Substitutions in a minibinder against FlgC

The target was the flagellar basal-body rod protein FlgC.

Target sequence: MDLDRALNVSAAGMAAQSARLRVVAENLANRDSTGTTPGADPYRRKTLTFERTLDRATGVETVRAGRTGTAPGEFPEHYDPHHPAADARGYVRTPNVDSLIEVMDMREAQRSYSANLSVLETTRGMLMRTIEALRS

Starting minibinder: DEEELEAALEIFVEANDDAGLRAIAKYMRRNMPPETALRILRTVLRKAGREDLYEEQVEAFREAR

A model of the two together, with the target as the first chain:
């Protein structure tokens, strides 16, 4: 009974945290990605939405990754008039990515992934012991 | 740090998330010495049987010079 629920929840959790980790990795990879023409916008921090899915047959609700979005708000600026992306004032806009926040999110996604994997492995072990008991 | 990057790569390998692998590799290419980055990538990708992705990254590092 609960083995199917545990497998579904843990597998969905692993997929969701892997998707979260990918968004964090993309933000970190682009933390210094300015525009290439005068006044061009830099890379904008990506966000991930989550969607709830209800299985009416079991009543189990899982959460999975939905759409990738972007974080709203102004870009930081600094004065660098020789930069290819400098505007007419000599200012360069840089990504709205904070590396410390992204590293913290990376660690949390890794922890959550590992917790879900542990649940999945435990559930599989319980299933195998049940099958072996029925064969005896 | 290097241990966290290796752990992220291993998760992406387990998830078959090549886009995540490429994003981490891009971060490494921009933020650490090439020999260190390629050593970590080779270790993870060879263990996973993904020599194809490792060769792709070797080429990307060469082109970035």

Nothing was measured at the bench; all structures and effects on binding were predicted by a model.

The first trial was A to E at binder position 19, in the second helix, where alanine only grazed the target's R22. Predicted binding held about level. The glutamate packed against R22, but no salt bridge appeared despite the opposite charges, which may be why the added contact counted for little. The starting design remained the current lead.

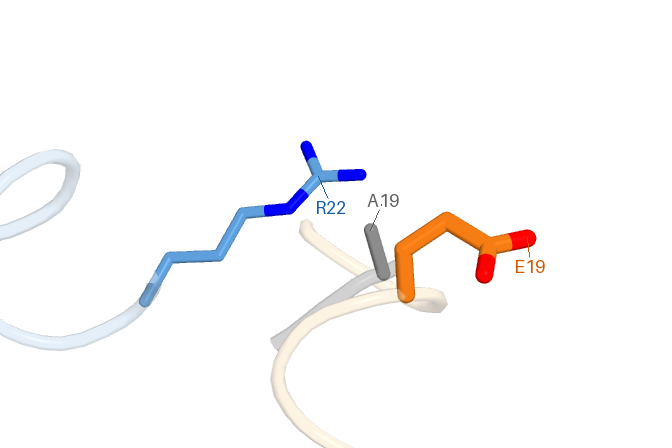
A to E at position 19 beside target R22, with the old side chain in gray, the new one in orange and target residues in blue. Throughout, dashed lines are the polar contacts of just the one model drawn; the text counts only contacts that most of the models share.

Next came E to F at position 4, in the first helix. The glutamate lay against target R107, formed a salt bridge with it and made a backbone hydrogen bond to target Q110. Checked in silico, this looked like a major downgrade, and it was dropped. The model could not place the variant reliably, so there were no new contacts to read. Possibly a rigid aromatic ring fitted too poorly here to repay the lost charge pairing.

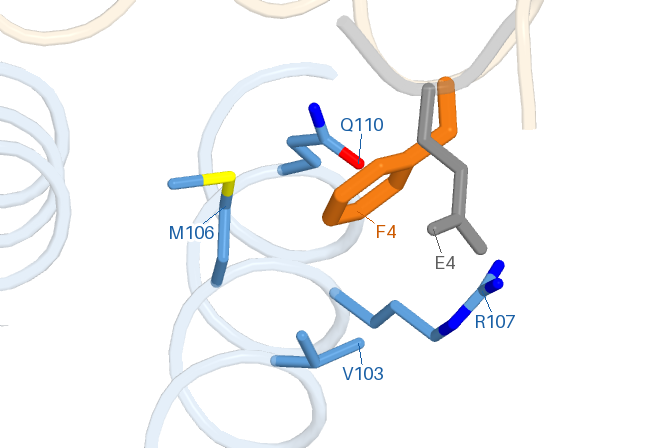
E to F at position 4, with target V103, M106, R107 and Q110.

The third trial combined A to T at position 19 with A to V at position 23. In the lead, A19 brushed target R22 and A23 sat against target A25 and E26. The variant showed a large loss in predicted affinity, had no dependable binding geometry and was not kept. Both new residues are beta-branched and less comfortable in a helix than alanine, and valine may have crowded a close approach to the target, but their effects could not be separated.

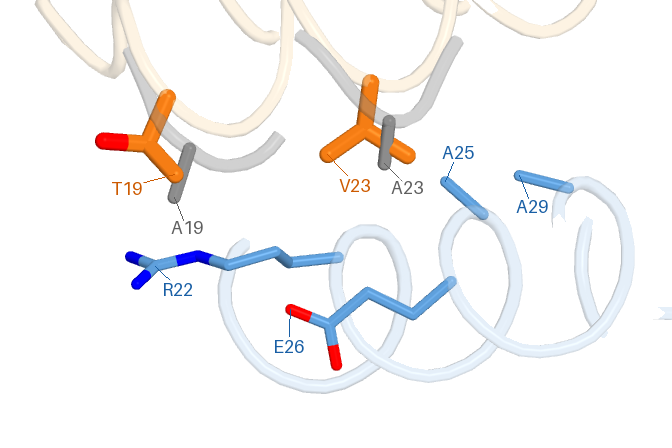
A to T at position 19 and A to V at position 23, with target R22, A25, E26 and A29.

The fourth trial made A to G substitutions at positions 7 and 8, in the first helix. Both alanines lightly touched target Q110, and A8 also reached target L21. The prediction was that the pair probably left the binder holding on about as tightly. The glycines kept those light contacts, although binder I24 lost its packing against target A25. Neither methyl group seemed essential, and the lead stayed as it was.

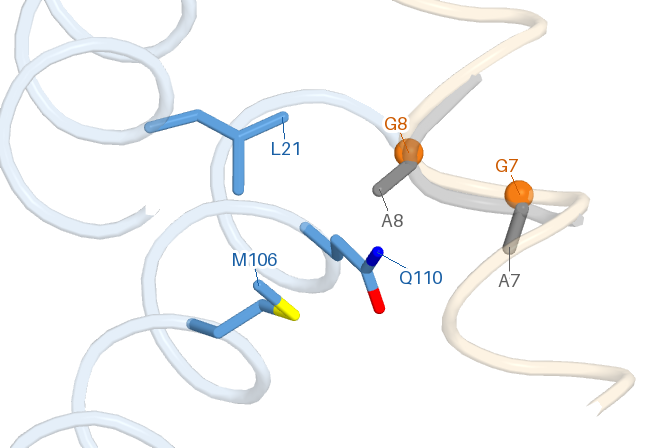
A to G at positions 7 and 8, with target L21, M106 and Q110.

I to F at position 11 changed a first-helix residue nestled against the target's L21, Q110 and Y113. Here, modelled binding worsened sharply, and no trustworthy complex emerged. Since both side chains are hydrophobic, the likely trouble was size or shape: a space that suits isoleucine need not accept a broad, flat ring. I11 was retained.

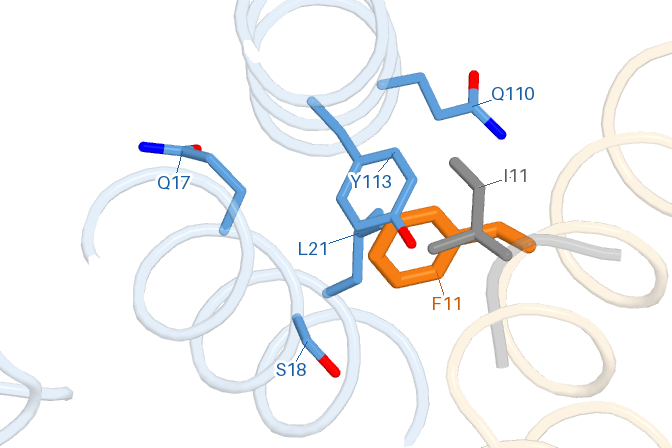
I to F at position 11, with target Q17, S18, L21, Q110 and Y113.

The sixth trial was E to R at position 4, again replacing the glutamate that paired with target R107 and hydrogen-bonded through the backbone to Q110. In silico it looked like a severe downgrade, with no convincing placement on the target. A long, positively charged side chain beside R107 plausibly turned attraction into repulsion. The lead was unchanged.

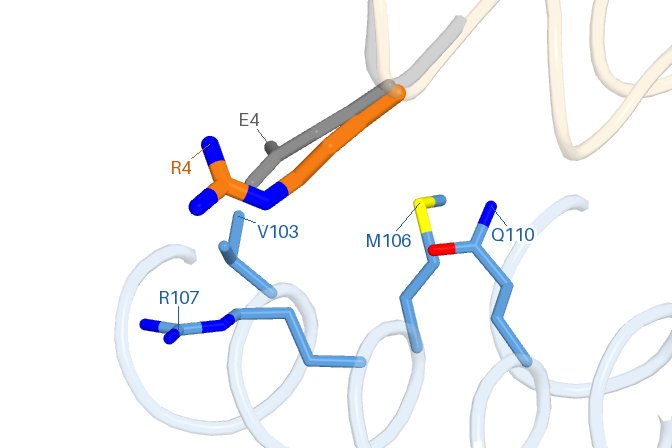
E to R at position 4, with target V103, M106, R107 and Q110.

The seventh trial paired F to K at position 12 with R to A at position 30. F12, in the first helix, covered target L21, R22 and A25. R30, in the second, hydrogen-bonded to target S33 and the backbone of A29. Computed affinity fell steeply, the bound arrangement became uncertain, and the variant was set aside. Lysine would have brought a positive charge to a largely nonpolar patch beside R22, while alanine could not supply arginine's side-chain hydrogen bonds. Either might have contributed.

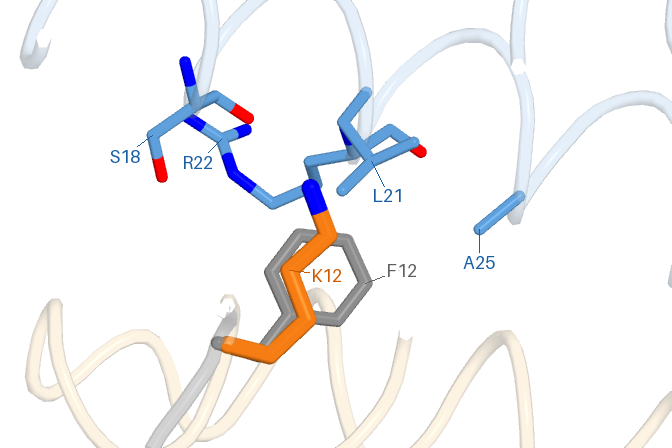
F to K at position 12, with the variant laid onto the earlier design's pose beside target S18, L21, R22 and A25.

E to A at position 14 shortened a first-helix side chain that rested on target Y113. By the model's estimate, this probably left binding about as tight as before. Alanine barely reached Y113, suggesting that the glutamate's contact had been worth little, or that alanine's preference for helices made up the difference. The lead kept E14.

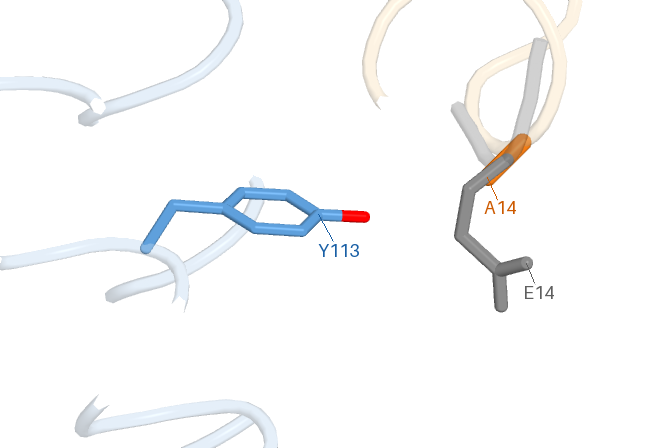
E to A at position 14, with target Y113.

The ninth trial combined A to H at position 8 with F to E at position 12. A8 skimmed target L21 and Q110, while F12 lay across L21, R22 and A25. Predicted binding became far worse, and the model found no reliable way to seat the binder. Histidine may have been too large for its space, and glutamate may have been costly to bury against nonpolar residues, even with R22 nearby. Neither was isolated, and neither was carried forward.

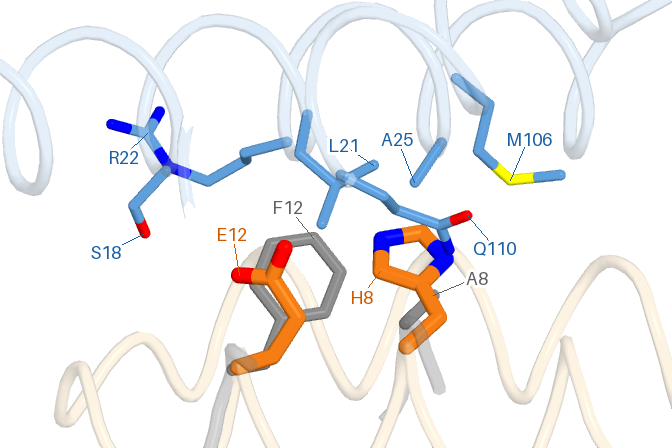
A to H at position 8 and F to E at position 12, laid onto the earlier design's pose, with target S18, L21, R22, A25, M106 and Q110.

F to S at position 12 was then tried alone, replacing the same ring on target L21, R22 and A25. The computational check showed a large downgrade and gave no credible complex. A small polar serine presumably could not cover the leucine, the alanine and the aliphatic stem of the arginine, which pointed to a need for hydrophobic bulk here. The serine was discarded.

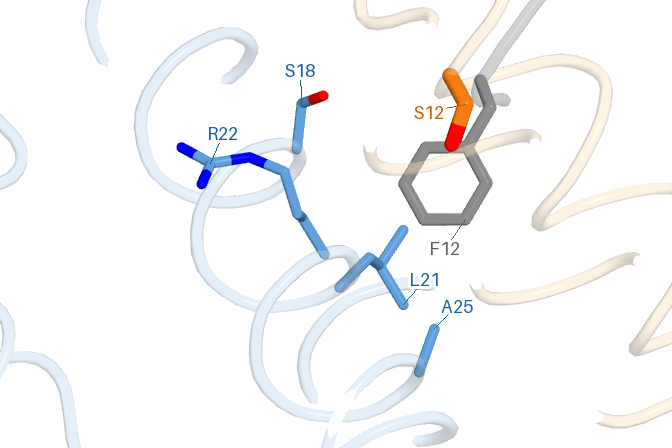
F to S at position 12, with target S18, L21, R22 and A25.

Y to A at position 27 removed a second-helix ring that leaned on target L28 and A29. Assessed against the target, the variant suffered a heavy loss in predicted affinity and could not be positioned with confidence. The tyrosine probably anchored this end of the interface with a surface that a methyl group could not replace. Y27 stayed.

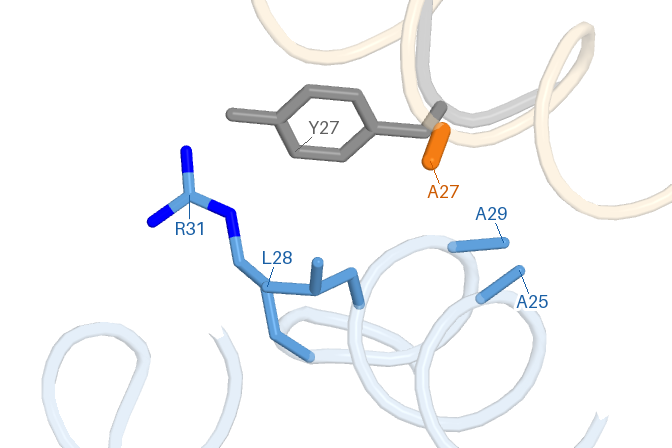
Y to A at position 27, with target A25, L28, A29 and R31.

The twelfth trial was A to F at position 8, where alanine made only glancing contact with target L21 and Q110. The binder was expected to hold the target much less tightly, and no reliable bound structure was obtained. Light contact evidently did not mean ample room, and the ring may have wedged the helices of the two proteins apart. The starting design was still the current lead.

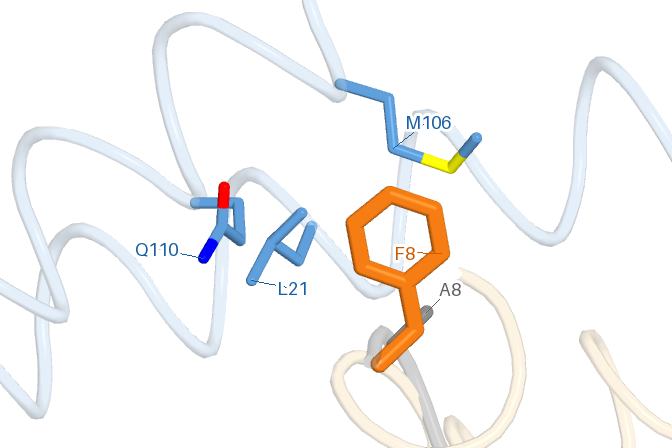
A to F at position 8, with target L21, M106 and Q110.

F to L at position 12 put an aliphatic side chain in place of the ring on target L21, R22 and A25. For this substitution, predicted binding improved. Leucine packed against R22 alone, binder I11 gained contact with target S18, and binder R30 lost its hydrogen bond to target S33. A smaller residue that was still hydrophobic may have let the first helix settle more favorably, though the contacts alone did not make the gain obvious. This variant became the current lead.

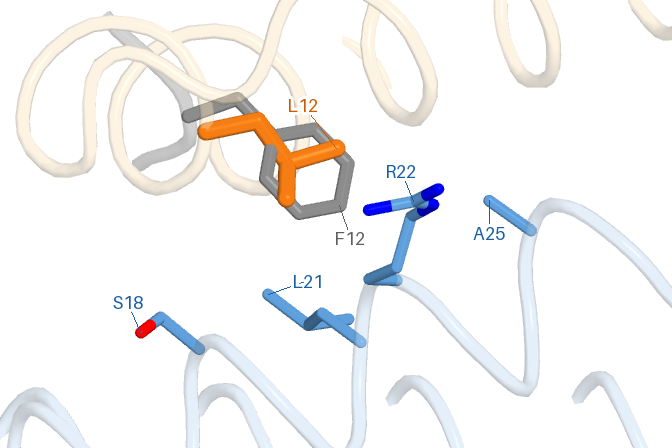
F to L at position 12, with target S18, L21, R22 and A25.

On that lead came A to H at binder position 15, a first-helix alanine that just reached target S18. Checked in silico, it looked like a downgrade. Histidine packed against target M14, S18 and Y113 and hydrogen-bonded to Y113. Elsewhere, binder A8 gained packing against target M106, while binder K26 lost its hydrogen bond to target N30. The added contacts did not explain the decline; perhaps accommodating the ring shifted the binder at a cost. The lead did not change.

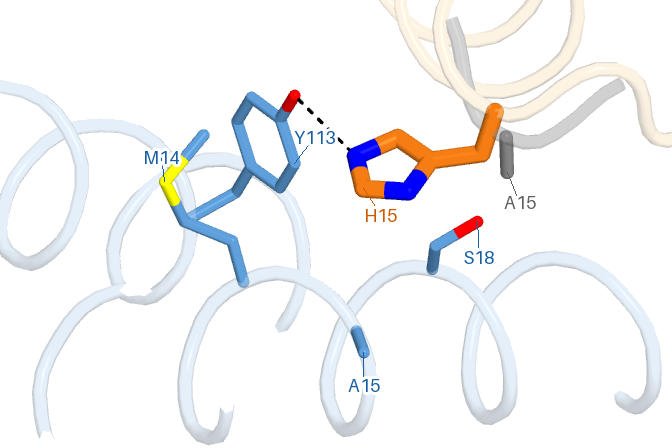
A to H at binder position 15, with the target's M14, A15, S18 and Y113.

The fifteenth trial was A to G at position 7 by itself, where the alanine grazed target Q110. The variant showed a gain in computed affinity. Glycine grazed Q110 too, so the contacts offered no explanation. Glycine usually destabilizes a helix, but losing the methyl group may have allowed a subtle adjustment here. The earlier double glycine variant, which came out level, also carried G8 and F12, so context may have mattered. G7 joined L12 in the current lead.

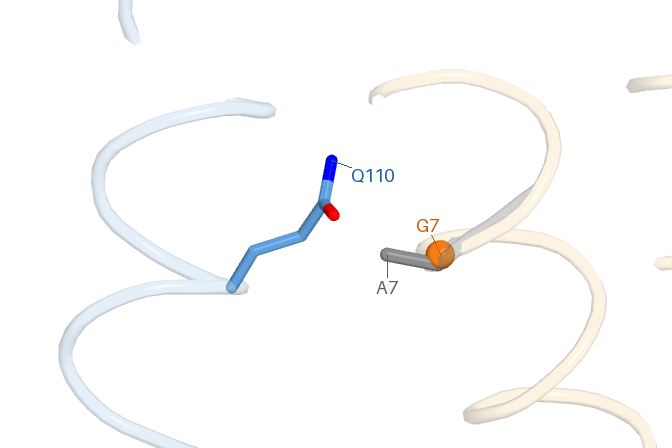
A to G at position 7, with target Q110.

The sixteenth trial combined A to L at position 8 with L to F at position 12. A8 lightly touched target L21, M106 and Q110, and L12 rested against R22. According to the model, the pair probably left the binder gripping far less tightly. L8 packed against L21 and M106, and F12 against L21 and R22, but binder I11 lost its contact with target S18. Larger residues meeting around L21 may have propped the helix away from the target. Because the pair also undid an earlier gain, the loss could not be assigned to L8 alone. Neither substitution was kept.

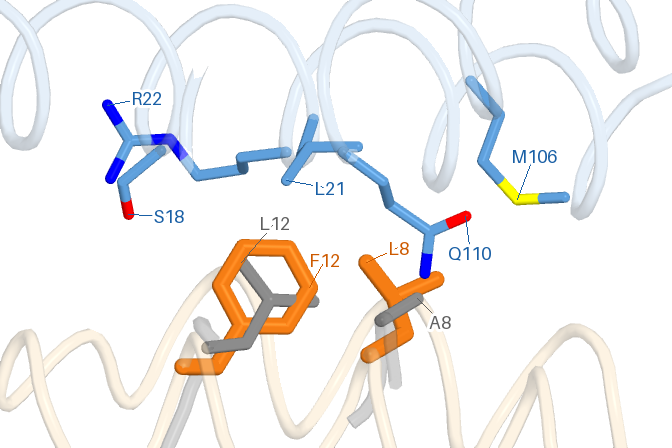
A to L at position 8 and L to F at position 12, with target S18, L21, R22, M106 and Q110.

The seventeenth trial combined E to L at position 4 with A to H at position 15. E4 had its packing and salt bridge with target R107 and its backbone hydrogen bond to Q110, while binder A15 brushed target S18. With this pair, modelled binding improved. L4 packed against target M106 and R107 and kept the backbone bond, and binder D1 took up a salt bridge with R107. H15 again lay against M14, S18 and Y113, with a hydrogen bond to Y113.

Leucine may have fitted this surface in a way that phenylalanine and arginine could not, with D1 supplying the charge pairing. However, L4 was never tried alone, and H15 had been unfavorable by itself before G7 was present, so the gain belonged to the combination in this background. Both entered the current lead.

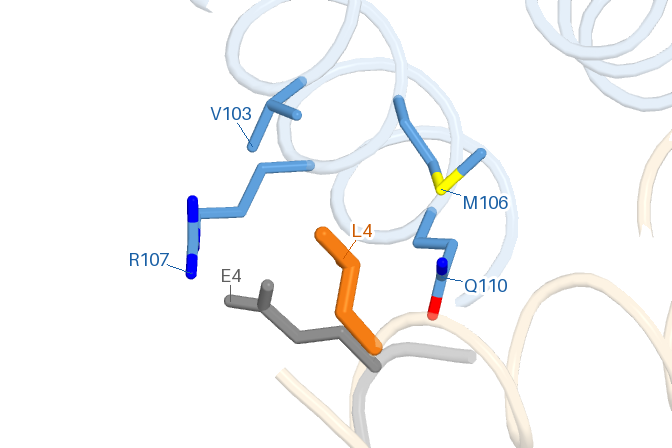
E to L at position 4, with target V103, M106, R107 and Q110.

A to Y at position 19 replaced the second-helix alanine that skimmed target R22. In silico, it looked like a wash. Tyrosine packed against target R22 and E26 and hydrogen-bonded to E26, but binder A23 lost its own contact with E26. The ring may simply have traded one interaction for another, and it was not adopted.

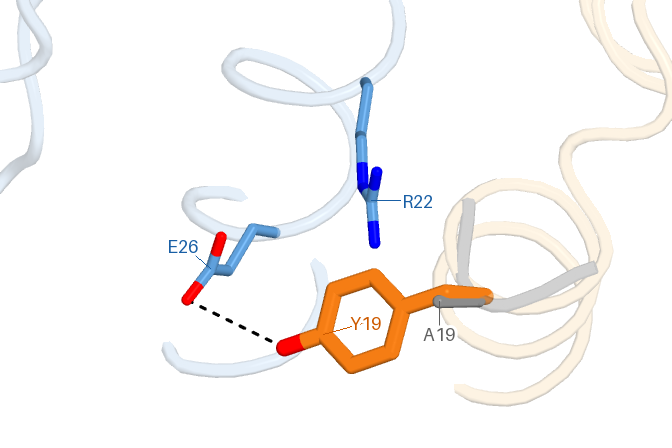
A to Y at position 19, with target R22 and E26.

The best design overall came from the seventeenth trial and carried E to L at position 4, A to G at position 7, F to L at position 12 and A to H at position 15. It was predicted to bind far better than the starting design, and its interface was modelled with confidence.

Final sequence: DEELLEGALEILVEHNDDAGLRAIAKYMRRNMPPETALRILRTVLRKAGREDLYEEQVEAFREAR

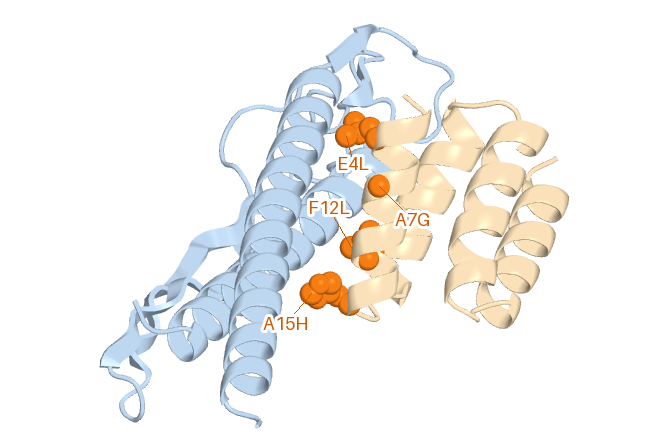
The whole final complex, with the target in pale blue, the binder in pale orange and the side chains that differ from the start as orange spheres.

Taken together, the predictions favored a first helix with medium-sized aliphatic side chains facing FlgC: L4 on target M106 and R107, L5 on M106, I11 on S18, L21, Q110 and Y113, and L12 on L21 and R22. Between them, small residues did best, with glycine at position 7 and alanine at position 8. H15 added packing and a hydrogen bond at target Y113, but was favored only in the design that also had L4 and G7. Binder D1 and D17 paired with target R107 and R22, respectively, although neither aspartate was varied. On the second helix, the favored design kept a small A23 against target A25 and E26 and an aromatic Y27 against L28 and R31, supported by the untested I24, K26 and N31. Single substitutions at positions 14 and 19 made little difference.

The predictions argued against phenylalanine at positions 4, 8 or 11, arginine at position 4 and trimming Y27 to alanine. Every variant with a larger residue at position 8 or 23, or a polar one at position 12, also fared much worse, though several carried a second substitution. Extra contacts alone were a poor guide, and the modelled target seemed to prefer side chains sized to let both binder helices lie against it.